The target is a phage tail protein from Haemophilus, possibly just one domain of it.

Target sequence: MKFHSAIRKEVLAFIAETVPNIKNFYNGIPNISNIESELPLICVHLDNAEVDPAAVGYQEWEADLNIGIFVPFDKSEEYLDEIASEVYEQLLTHQFNTILRKQAQRYEYDYDDDKVWVSSAISFRINYNFEAVNLYLRQLIEQGYTDV

Starting nanobody, numbered sequentially along the chain: QVQLVESGGGLVQAGGSLRLSCAASGRTSGVRAIGWFRQAPGKEREIVGAINLVTGDTYYADSVRGRVTISRDYAQNTVYLQMNSLKPEDTAVYYCAASSKAILFSLINGEVYAYWGQGTQVTVSS

The two are predicted to dock like this:
Amino acid sequence: MKFHSAIRKEVLAFIAETVPNIKNFYNGIPNISNIESELPLICVHLDNAEVDPAAVGYQEWEADLNIGIFVPFDKSEEYLDEIASEVYEQLLTHQFNTILRKQAQRYEYDYDDDKVWVSSAISFRINYNFEAVNLYLRQLIEQGYTDV
Amino acid sequence: QVQLVESGGGLVQAGGSLRLSCAASGRTSGVRAIGWFRQAPGKEREIVGAINLVTGDTYYADSVRGRVTISRDYAQNTVYLQMNSLKPEDTAVYYCAASSKAILFSLINGEVYAYWGQGTQVTVSS
């Protein structure tokens, strides 16, 4: 859905500005034939989006906001942990225009069977609505942005 | 440590078109946005437009809206400014600039751009 892309873009832009030493950023899951040359990378993905059937007034949605962090396999786990801690600390305290509420949900580590990368994923359960996302998009258009 | 080189400037008749190029080299991995600016003689440098390299979103100043398009070539690490329906008041030196900032509301501010090209002259005759 269009407002999911707006949420992912706002989160991704914030991470790109606040977290140093990341080579590439992906809106969604990257589909790269040679991921090793793209590392370290961060992706933002939304999953398990649900509407609250008991909501009164404006329709409210929930989803999993996943921040995937991928680093070269030959780097230390400490290198991965330093990046993950910076991402987590920046996200924990920041109020996004497109997100009503966010709550830390899960941390996961994943190790590439082919020994190209090691990764972690930080997951937040987020609440959002169409009107808040539209307000953000209107503000960008009023500033002069196009194709938002 | 980032070098930017503009090209494609020149003399054009009013109503004509030009495409400017901004080629980036050096340590480009931290570049998050490219802005296009212009400065006419006796005037302050002003933003023409910008592209967010993280999100793909573009900005255009009101004075050029509908007449310019910013695009990029990932393979050549180059950003383009396509200008159409050129007017004599578009005569200026055009600069590309690079920023490490990625938040959209900040990219209209020239102060966030740390690296600047040498500029390319655009002259629009009546």
């Amino acid at each position: 859905m269009k407002f999911h892309s707006a949420i992912r873009k706002e989160v991704l832009a914030f991470i790109a500005e606040t977290v140093p030493n990341i080579k590439n950023f992906y809106n969604g899951i990257p589909n790269i034939s040679n991921i090793e040359s793209e590392l370290p990378l961060i992706c933002v993905h939304l999953d398990n989006a649900e509407v609250d059937p008991a909501a009164v007034g404006y329709q409210e949605w929930e989803a999993d906001l996943n921040i995937g962090i991928f680093v070269p396999f030959d780097k230390s786990e400490e290198y991965l942990d330093e990046i993950a801690s910076e991402v987590y600390e920046q996200l924990l305290t920041h109020q996004f225009n497109t997100i009503l509420r966010k709550q830390a949900q899960r941390y996961e580590y994943d190790y590439d069977d082919d020994k190209v990368w090691v990764s972690s994923a930080i997951s937040f359960r987020i609440n959002y609505n169409f009107e808040a996302v539209n307000l953000y998009l209107r503000q960008l258009i009023e500033q002069g942005y196009t194709d938002v | 440590q980032v070098q930017l080189v503009e090209s494609g400037g020149g003399l054009v008749q009013a109503g004509g078109s030009l495409r400017l190029s901004c080629a980036a080299s050096g340590r480009t991995s931290g570049v998050r946005a490219i802005g296009w600016f212009r400065q006419a003689p006796g005037k302050e440098r002003e933003i023409v437009g910008a592209i967010n390299l993280v999100t793909g979103d573009t900005y255009y100043a009101d004075s050029v809206r509908g007449r310019v398009t910013i695009s990029r070539d990932y393979a050549q690490n180059t950003v383009y400014l396509q200008m159409n329906s050129l007017k004599p008041e578009d005569t200026a030196v055009y600069y590309c600039a690079a920023s490490s900032k990625a938040i959209l509301f900040s990219l209209i501010n020239g102060e966030v751009y740390a690296y600047w090209g040498q500029g390319t002259q655009v002259t629009v005759s009546s």

All structures and binding effects described here are computed, and none is measured.

## Position 29

What happens if the nanobody's CDR1 changes from S to D at position 29?

Prediction: Affinity is higher, and this variant becomes the parent sequence. Both serine and aspartate only graze the target's I22, so the contacts do not explain the gain.

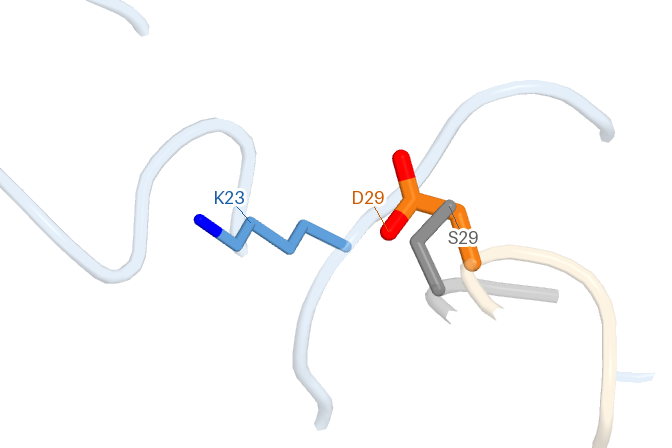
S to D at position 29 near the target's K23, with the old side chain gray, the new one orange and target residues blue. Only one of the repeated predictions is pictured each time, with dashes for its possible hydrogen bonds; the discussion ignores those that don't recur across predictions.

## Positions 101 and 106

In CDR3, what follows from K to R at position 101 plus S to E at position 106?

Prediction: The variant binds much more tightly, and both substitutions are carried forward. Arginine, like lysine, rests against the target's acidic E17, and binder D57 gains contact with target Y145. Where S106 had no steady partner, glutamate sits near E17, an arrangement that would ordinarily repel. The contacts leave the large gain unexplained, and neither substitution can take sole credit.

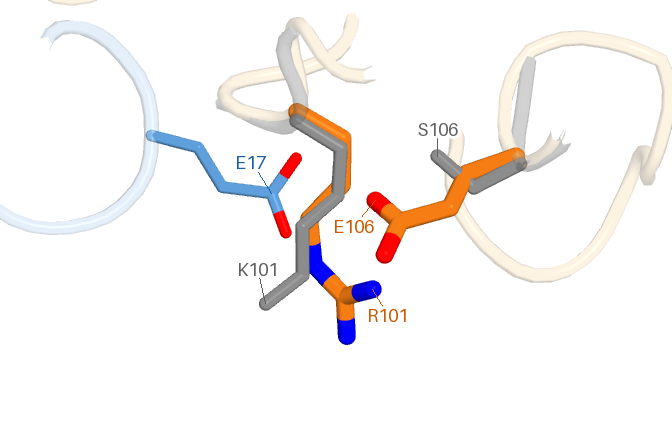
K to R at position 101 and S to E at position 106, with the target's E17.

## Positions 102 and 105

How does CDR3 respond to A to S at position 102 and F to L at position 105?

Prediction: This pair is expected to hurt, so the parent sequence stays. Serine keeps alanine's contacts and adds hydrogen bonds to the target backbone at A13 and E17. The smaller leucine retains the target's Q139 and L140 but loses Y136 and Q143. Either lost packing or the cost of burying a hydroxyl could outweigh the new bonds.

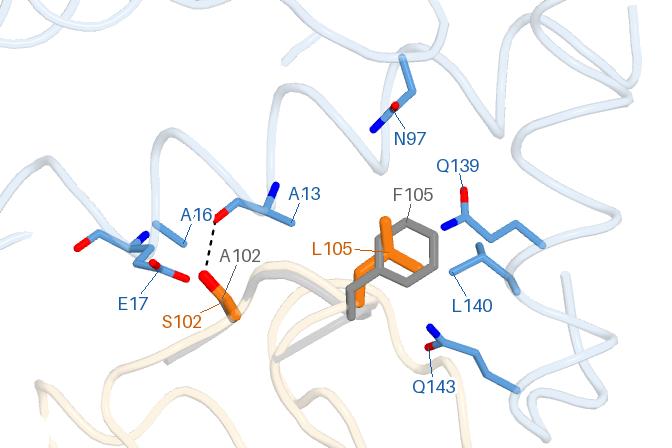
A to S at position 102 and F to L at position 105, with target residues including A13, E17, Q139 and L140.

## Positions 100 and 102

What about S to Y at position 100 together with A to Y at position 102?

Prediction: The variant falls far behind and is dropped, with no reliable placement on the target. In the parent sequence, S100 only brushes the target's E17, while A102 nestles against A13 and bonds to E17 through its backbone. A ring may not fit so close to that helix, though either tyrosine could be responsible.

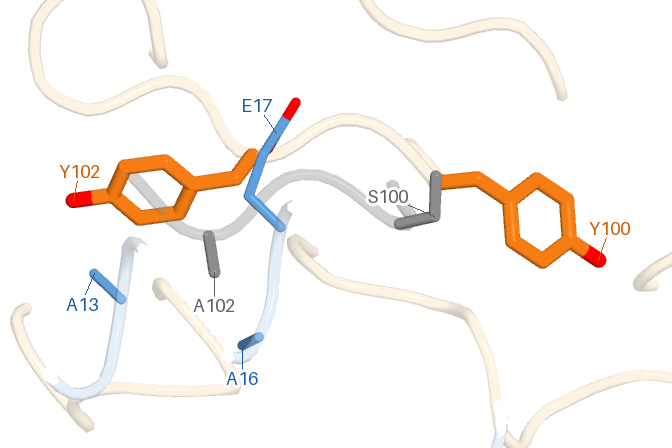
S to Y at position 100 and A to Y at position 102, with the target's A13, A16 and E17.

## Positions 100 and 105

How do S to T at position 100 and F to Y at position 105 affect binding?

Prediction: Affinity is much lower, and neither is kept. Threonine has no steady target contact. Tyrosine hydrogen-bonds to the target's Y136 and reaches Y145, but leaves Q139 and Q143. Binder R101 gains a salt bridge, while R32, D57 and Y59 all lose contacts, suggesting that the nanobody shifts as a whole.

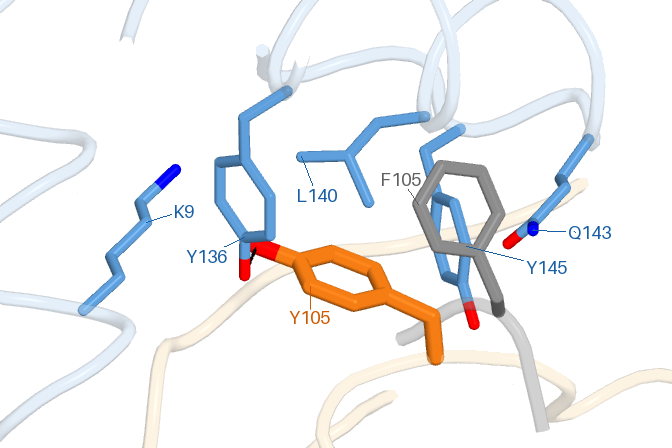
F to Y at position 105, with the old binder laid onto the new pose beside the target's Y136, L140, Q143 and Y145.

## Positions 103 and 104

What is the effect of I to Y at position 103 and L to Y at position 104?

Prediction: Binding is weaker, so the parent sequence stands. Y103 keeps the target's F14 and adds A13 and a hydrogen bond to E10, but no longer leans on E17. Y104 reproduces leucine's contacts with target L140 and Y145, while neighboring binder F105 loses Q139. The aliphatic originals may fit this greasy surface better than polar-tipped rings.

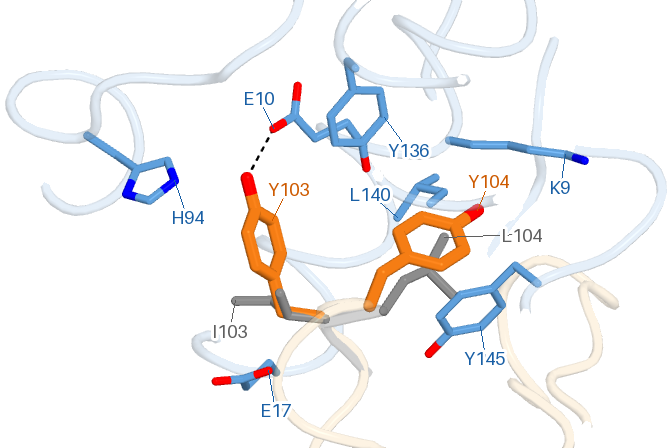
I to Y at position 103 and L to Y at position 104, with target residues including E10, E17, L140 and Y145.

## Positions 57 and 107

What comes of D to S at position 57, in CDR2, with L to Y at position 107, in CDR3?

Prediction: The pair is expected to hurt badly and is discarded. Aspartate forms a salt bridge with the target's K9 and touches Y145; serine trades these for a hydrogen bond to the backbone of D147. Position 107 loses only a faint contact with Y145. The missing charge pair is a plausible cause, though it is not tested alone.

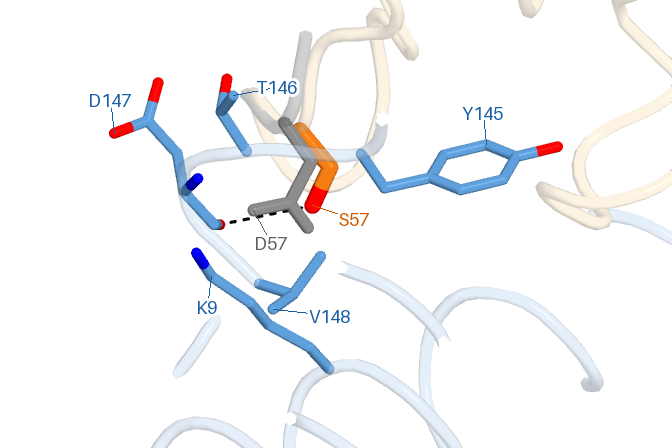
D to S at position 57, with target residues including K9, Y145 and D147.

## Position 59

How does Y to T at position 59, in CDR2, fare on its own?

Prediction: Affinity drops sharply, so tyrosine stays. Its ring lies across the target's Q143, G144 and Y145, whereas threonine covers only Y145 and bonds to the backbone of Q143. Binder T58 and Y60 also lose hydrogen bonds, to target T146 and G144 respectively. The ring probably braces this whole stretch against the target loop.

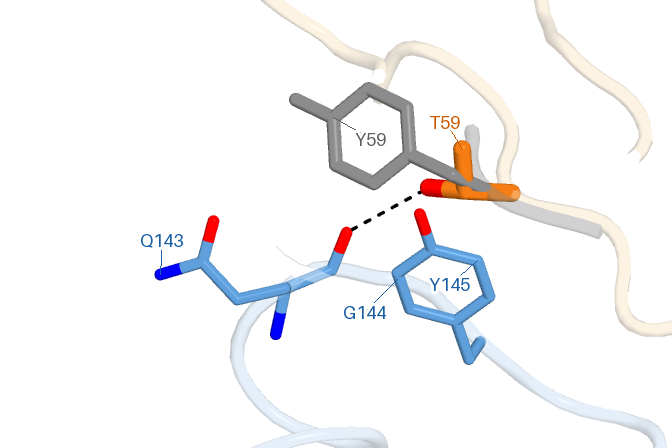
Y to T at position 59, with the target's Q143, G144 and Y145.

## Positions 52 and 99

What do N to S at position 52, in CDR2, and S to T at position 99, in CDR3, bring?

Prediction: The variant comes out ahead and becomes the parent sequence. Neither position steadily touches the target, before or after. Binder A102, however, now also rests against target A16 and E17, so the pair may act indirectly by adjusting loop shape.

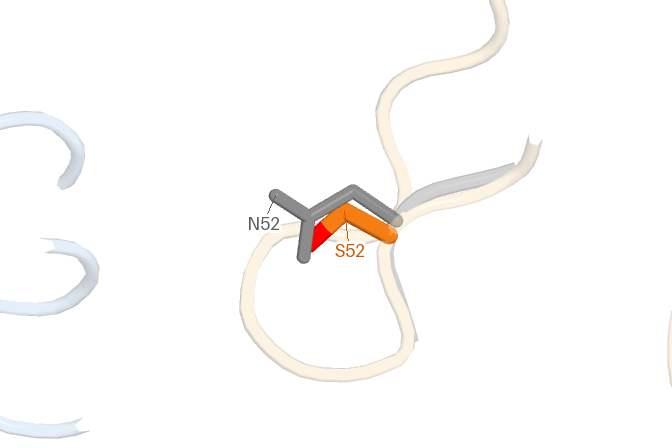
N to S at position 52, with no target residue close enough to be drawn.

## Position 58

What does T to K at position 58, in CDR2, do?

Prediction: Affinity is about the same, and threonine is retained. Lysine loses the side-chain hydrogen bond to the target's T146 but preserves the bond between the two backbones. That backbone pairing appears to matter more than the side chain.

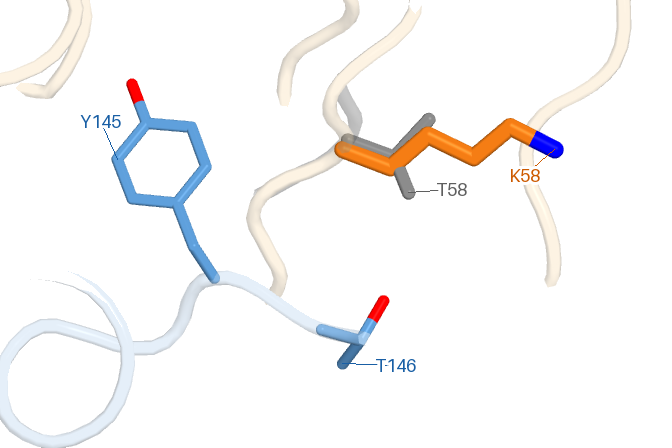
T to K at position 58, with the target's Y145 and T146.

## Positions 54 and 108

How does the nanobody take V to D at position 54, in CDR2, and I to L at position 108, in CDR3?

Prediction: The variant comes out far behind, has no dependable binding geometry, and is set aside. V54 normally fills a hydrophobic patch formed by the target's L12, A16 and F25, while I108 only skims Q143 and Y145. Burying a charge in that patch is the likelier problem.

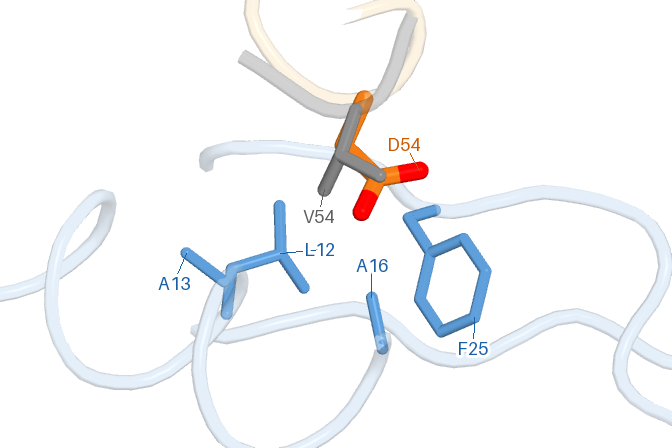
V to D at position 54, with the variant laid onto the earlier pose beside the target's L12, A13, A16 and F25.

## Positions 105 and 112

What results from F to L at position 105 with V to I at position 112, both in CDR3?

Prediction: Binding is essentially unchanged, and the parent sequence stays. Leucine gives up the ring's wider coverage but holds the target's L140 and forms a backbone hydrogen bond to Q143. Position 112 has no steady contact either way. Leucine's tolerance here casts suspicion on the serine at 102 that accompanied it earlier, although the parent sequence has since changed.

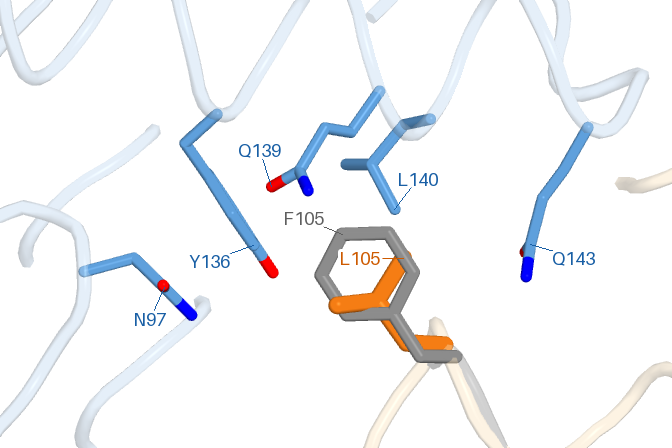
F to L at position 105, with target residues including Y136, Q139, L140 and Q143.

## Positions 54 and 101

What happens with V to W at position 54 and R to H at position 101?

Prediction: Affinity is far lower, with no trustworthy pose, and both are rejected. Tryptophan may be too bulky for valine's place among the target's L12, A16 and F25. Histidine is shorter than arginine and mostly neutral, so it may also suit target E17 poorly. The two effects cannot be separated.

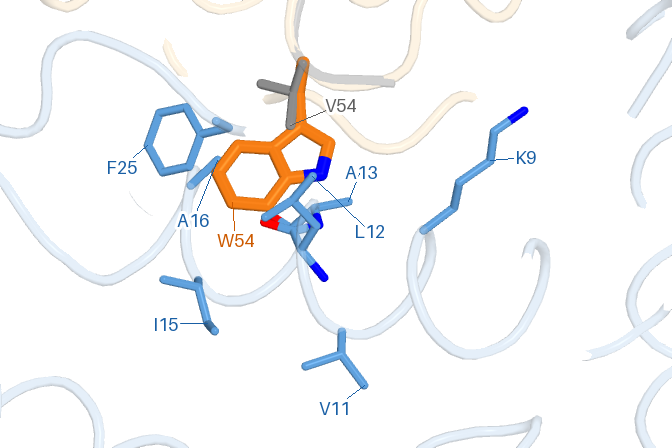
V to W at position 54, with the variant laid onto the earlier pose beside target residues including L12, A16 and F25.

## Positions 29 and 58

Where do D to Y at position 29 and T to R at position 58 lead?

Prediction: The variant is about level with the parent sequence, which is kept. Tyrosine lies against the target's N21 and K23, where aspartate only brushed I22 and K23, without evident benefit. Arginine, like lysine before it, loses the side-chain bond to target T146 but maintains the backbone pairing.

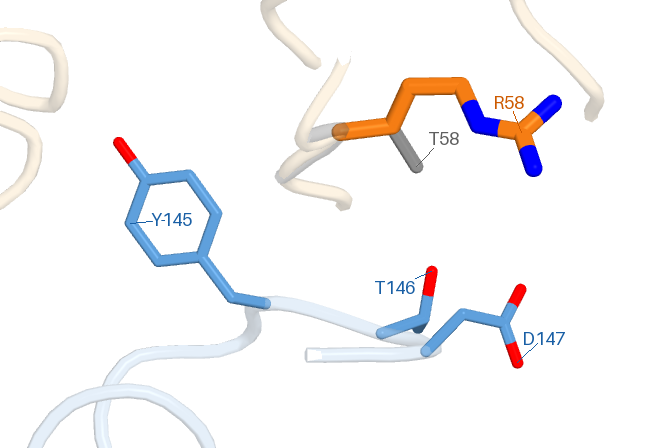
T to R at position 58, with the target's Y145, T146 and D147.

## Positions 101 and 105

How does R to K at position 101 combine with F to L at position 105?

Prediction: Affinity barely moves, so neither is adopted. Lysine stays against the target's E17 and forms a salt bridge with it. Leucine keeps target Q139 and L140 but loses Y136 and Q143, while binder I108 settles against Q143. Either long, positive side chain seems acceptable at 101, unless opposing effects cancel.

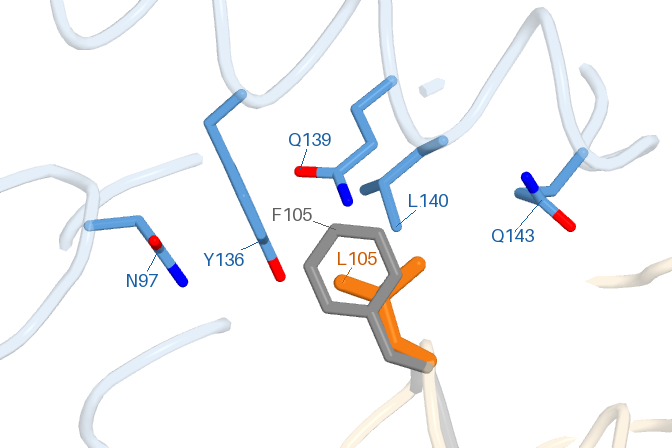
F to L at position 105, with target residues including Y136, Q139, L140 and Q143.

## Positions 58 and 100

What follows from T to V at position 58 and S to R at position 100?

Prediction: There is no clear difference, and the parent sequence remains. Valine lacks threonine's hydroxyl but keeps the backbone pairing with the target's T146, and binder framework residue R65 gains a hold on target G144. R100 has no steady contact. Since a large residue is tolerated at 100, the earlier losses involving this position may owe more to the tyrosines at 102 and 105.

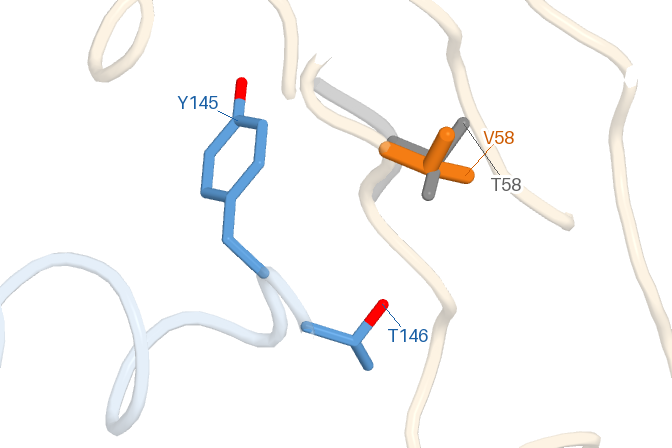
T to V at position 58, with the target's Y145 and T146.

## Positions 29 and 54

What is the effect of D to Y at position 29 alongside V to L at position 54?

Prediction: The variant binds much more weakly and is not kept. Tyrosine touches the target's K23. Leucine keeps valine's partners and adds A13, but binder R32 loses its bond to target A16, and binder A102 loses its packing against A16 and E17. Because Y29 was tolerated in another pairing, leucine is the likelier cause, perhaps wedging the helix away.

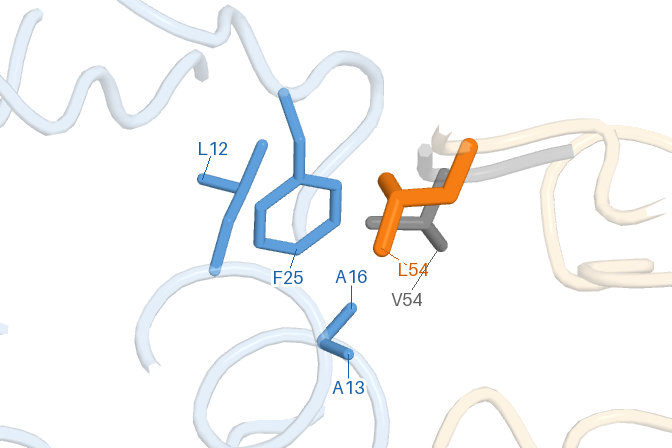
V to L at position 54, with the target's L12, A13, A16 and F25.

## Position 32

What does R to V at position 32, in CDR1, do by itself?

Prediction: The substitution is expected to hurt greatly, leaving no reliable pose, so arginine stays. R32 hydrogen-bonds to the target backbone at A16 and I22 while lying against A16 and F25. Valine has neither the reach nor the side-chain donors to replace it.

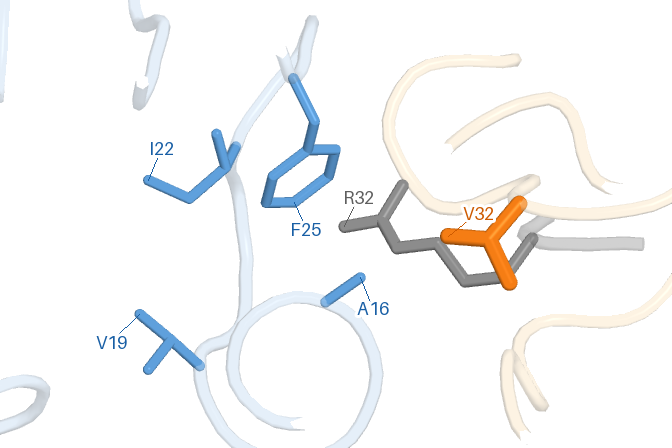
R to V at position 32, with the target's A16, V19, I22 and F25.

## What the target favors

The best design carries S to D at position 29, N to S at position 52, S to T at position 99, K to R at position 101 and S to E at position 106. Its interface is confidently modelled, and its predicted affinity is far higher than that of the starting nanobody.

Final sequence: QVQLVESGGGLVQAGGSLRLSCAASGRTDGVRAIGWFRQAPGKEREIVGAISLVTGDTYYADSVRGRVTISRDYAQNTVYLQMNSLKPEDTAVYYCAATSRAILFELINGEVYAYWGQGTQVTVSS

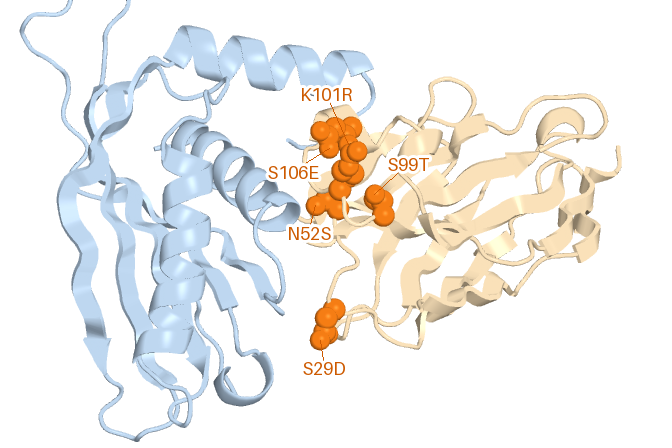
The whole final complex, with the target pale blue, the binder pale orange and side chains that differ from the start as orange spheres.

The predictions favor arginine at binder position 32, reaching the target backbone, and a broad tyrosine ring at 59, covering target Q143 to Y145. Replacing either alone causes a large predicted loss.

Paired substitutions give less certain guidance. They favor a compact valine at 54 against target L12, A16 and F25, and an acidic residue at 57 facing target K9. In CDR3, they favor lysine or arginine at 101 beside target E17, a small alanine at 102, aliphatic residues at 103 and 104, and phenylalanine or leucine at 105 against target L140. Position 58 accepts varied side chains, all of which keep its backbone paired with target T146.

The predictions argue against charge or extra bulk at 54, tyrosine at 102 to 105, and trading an established fit for a new hydrogen bond. The predicted gains come from conservative or peripheral substitutions that leave the central contacts intact.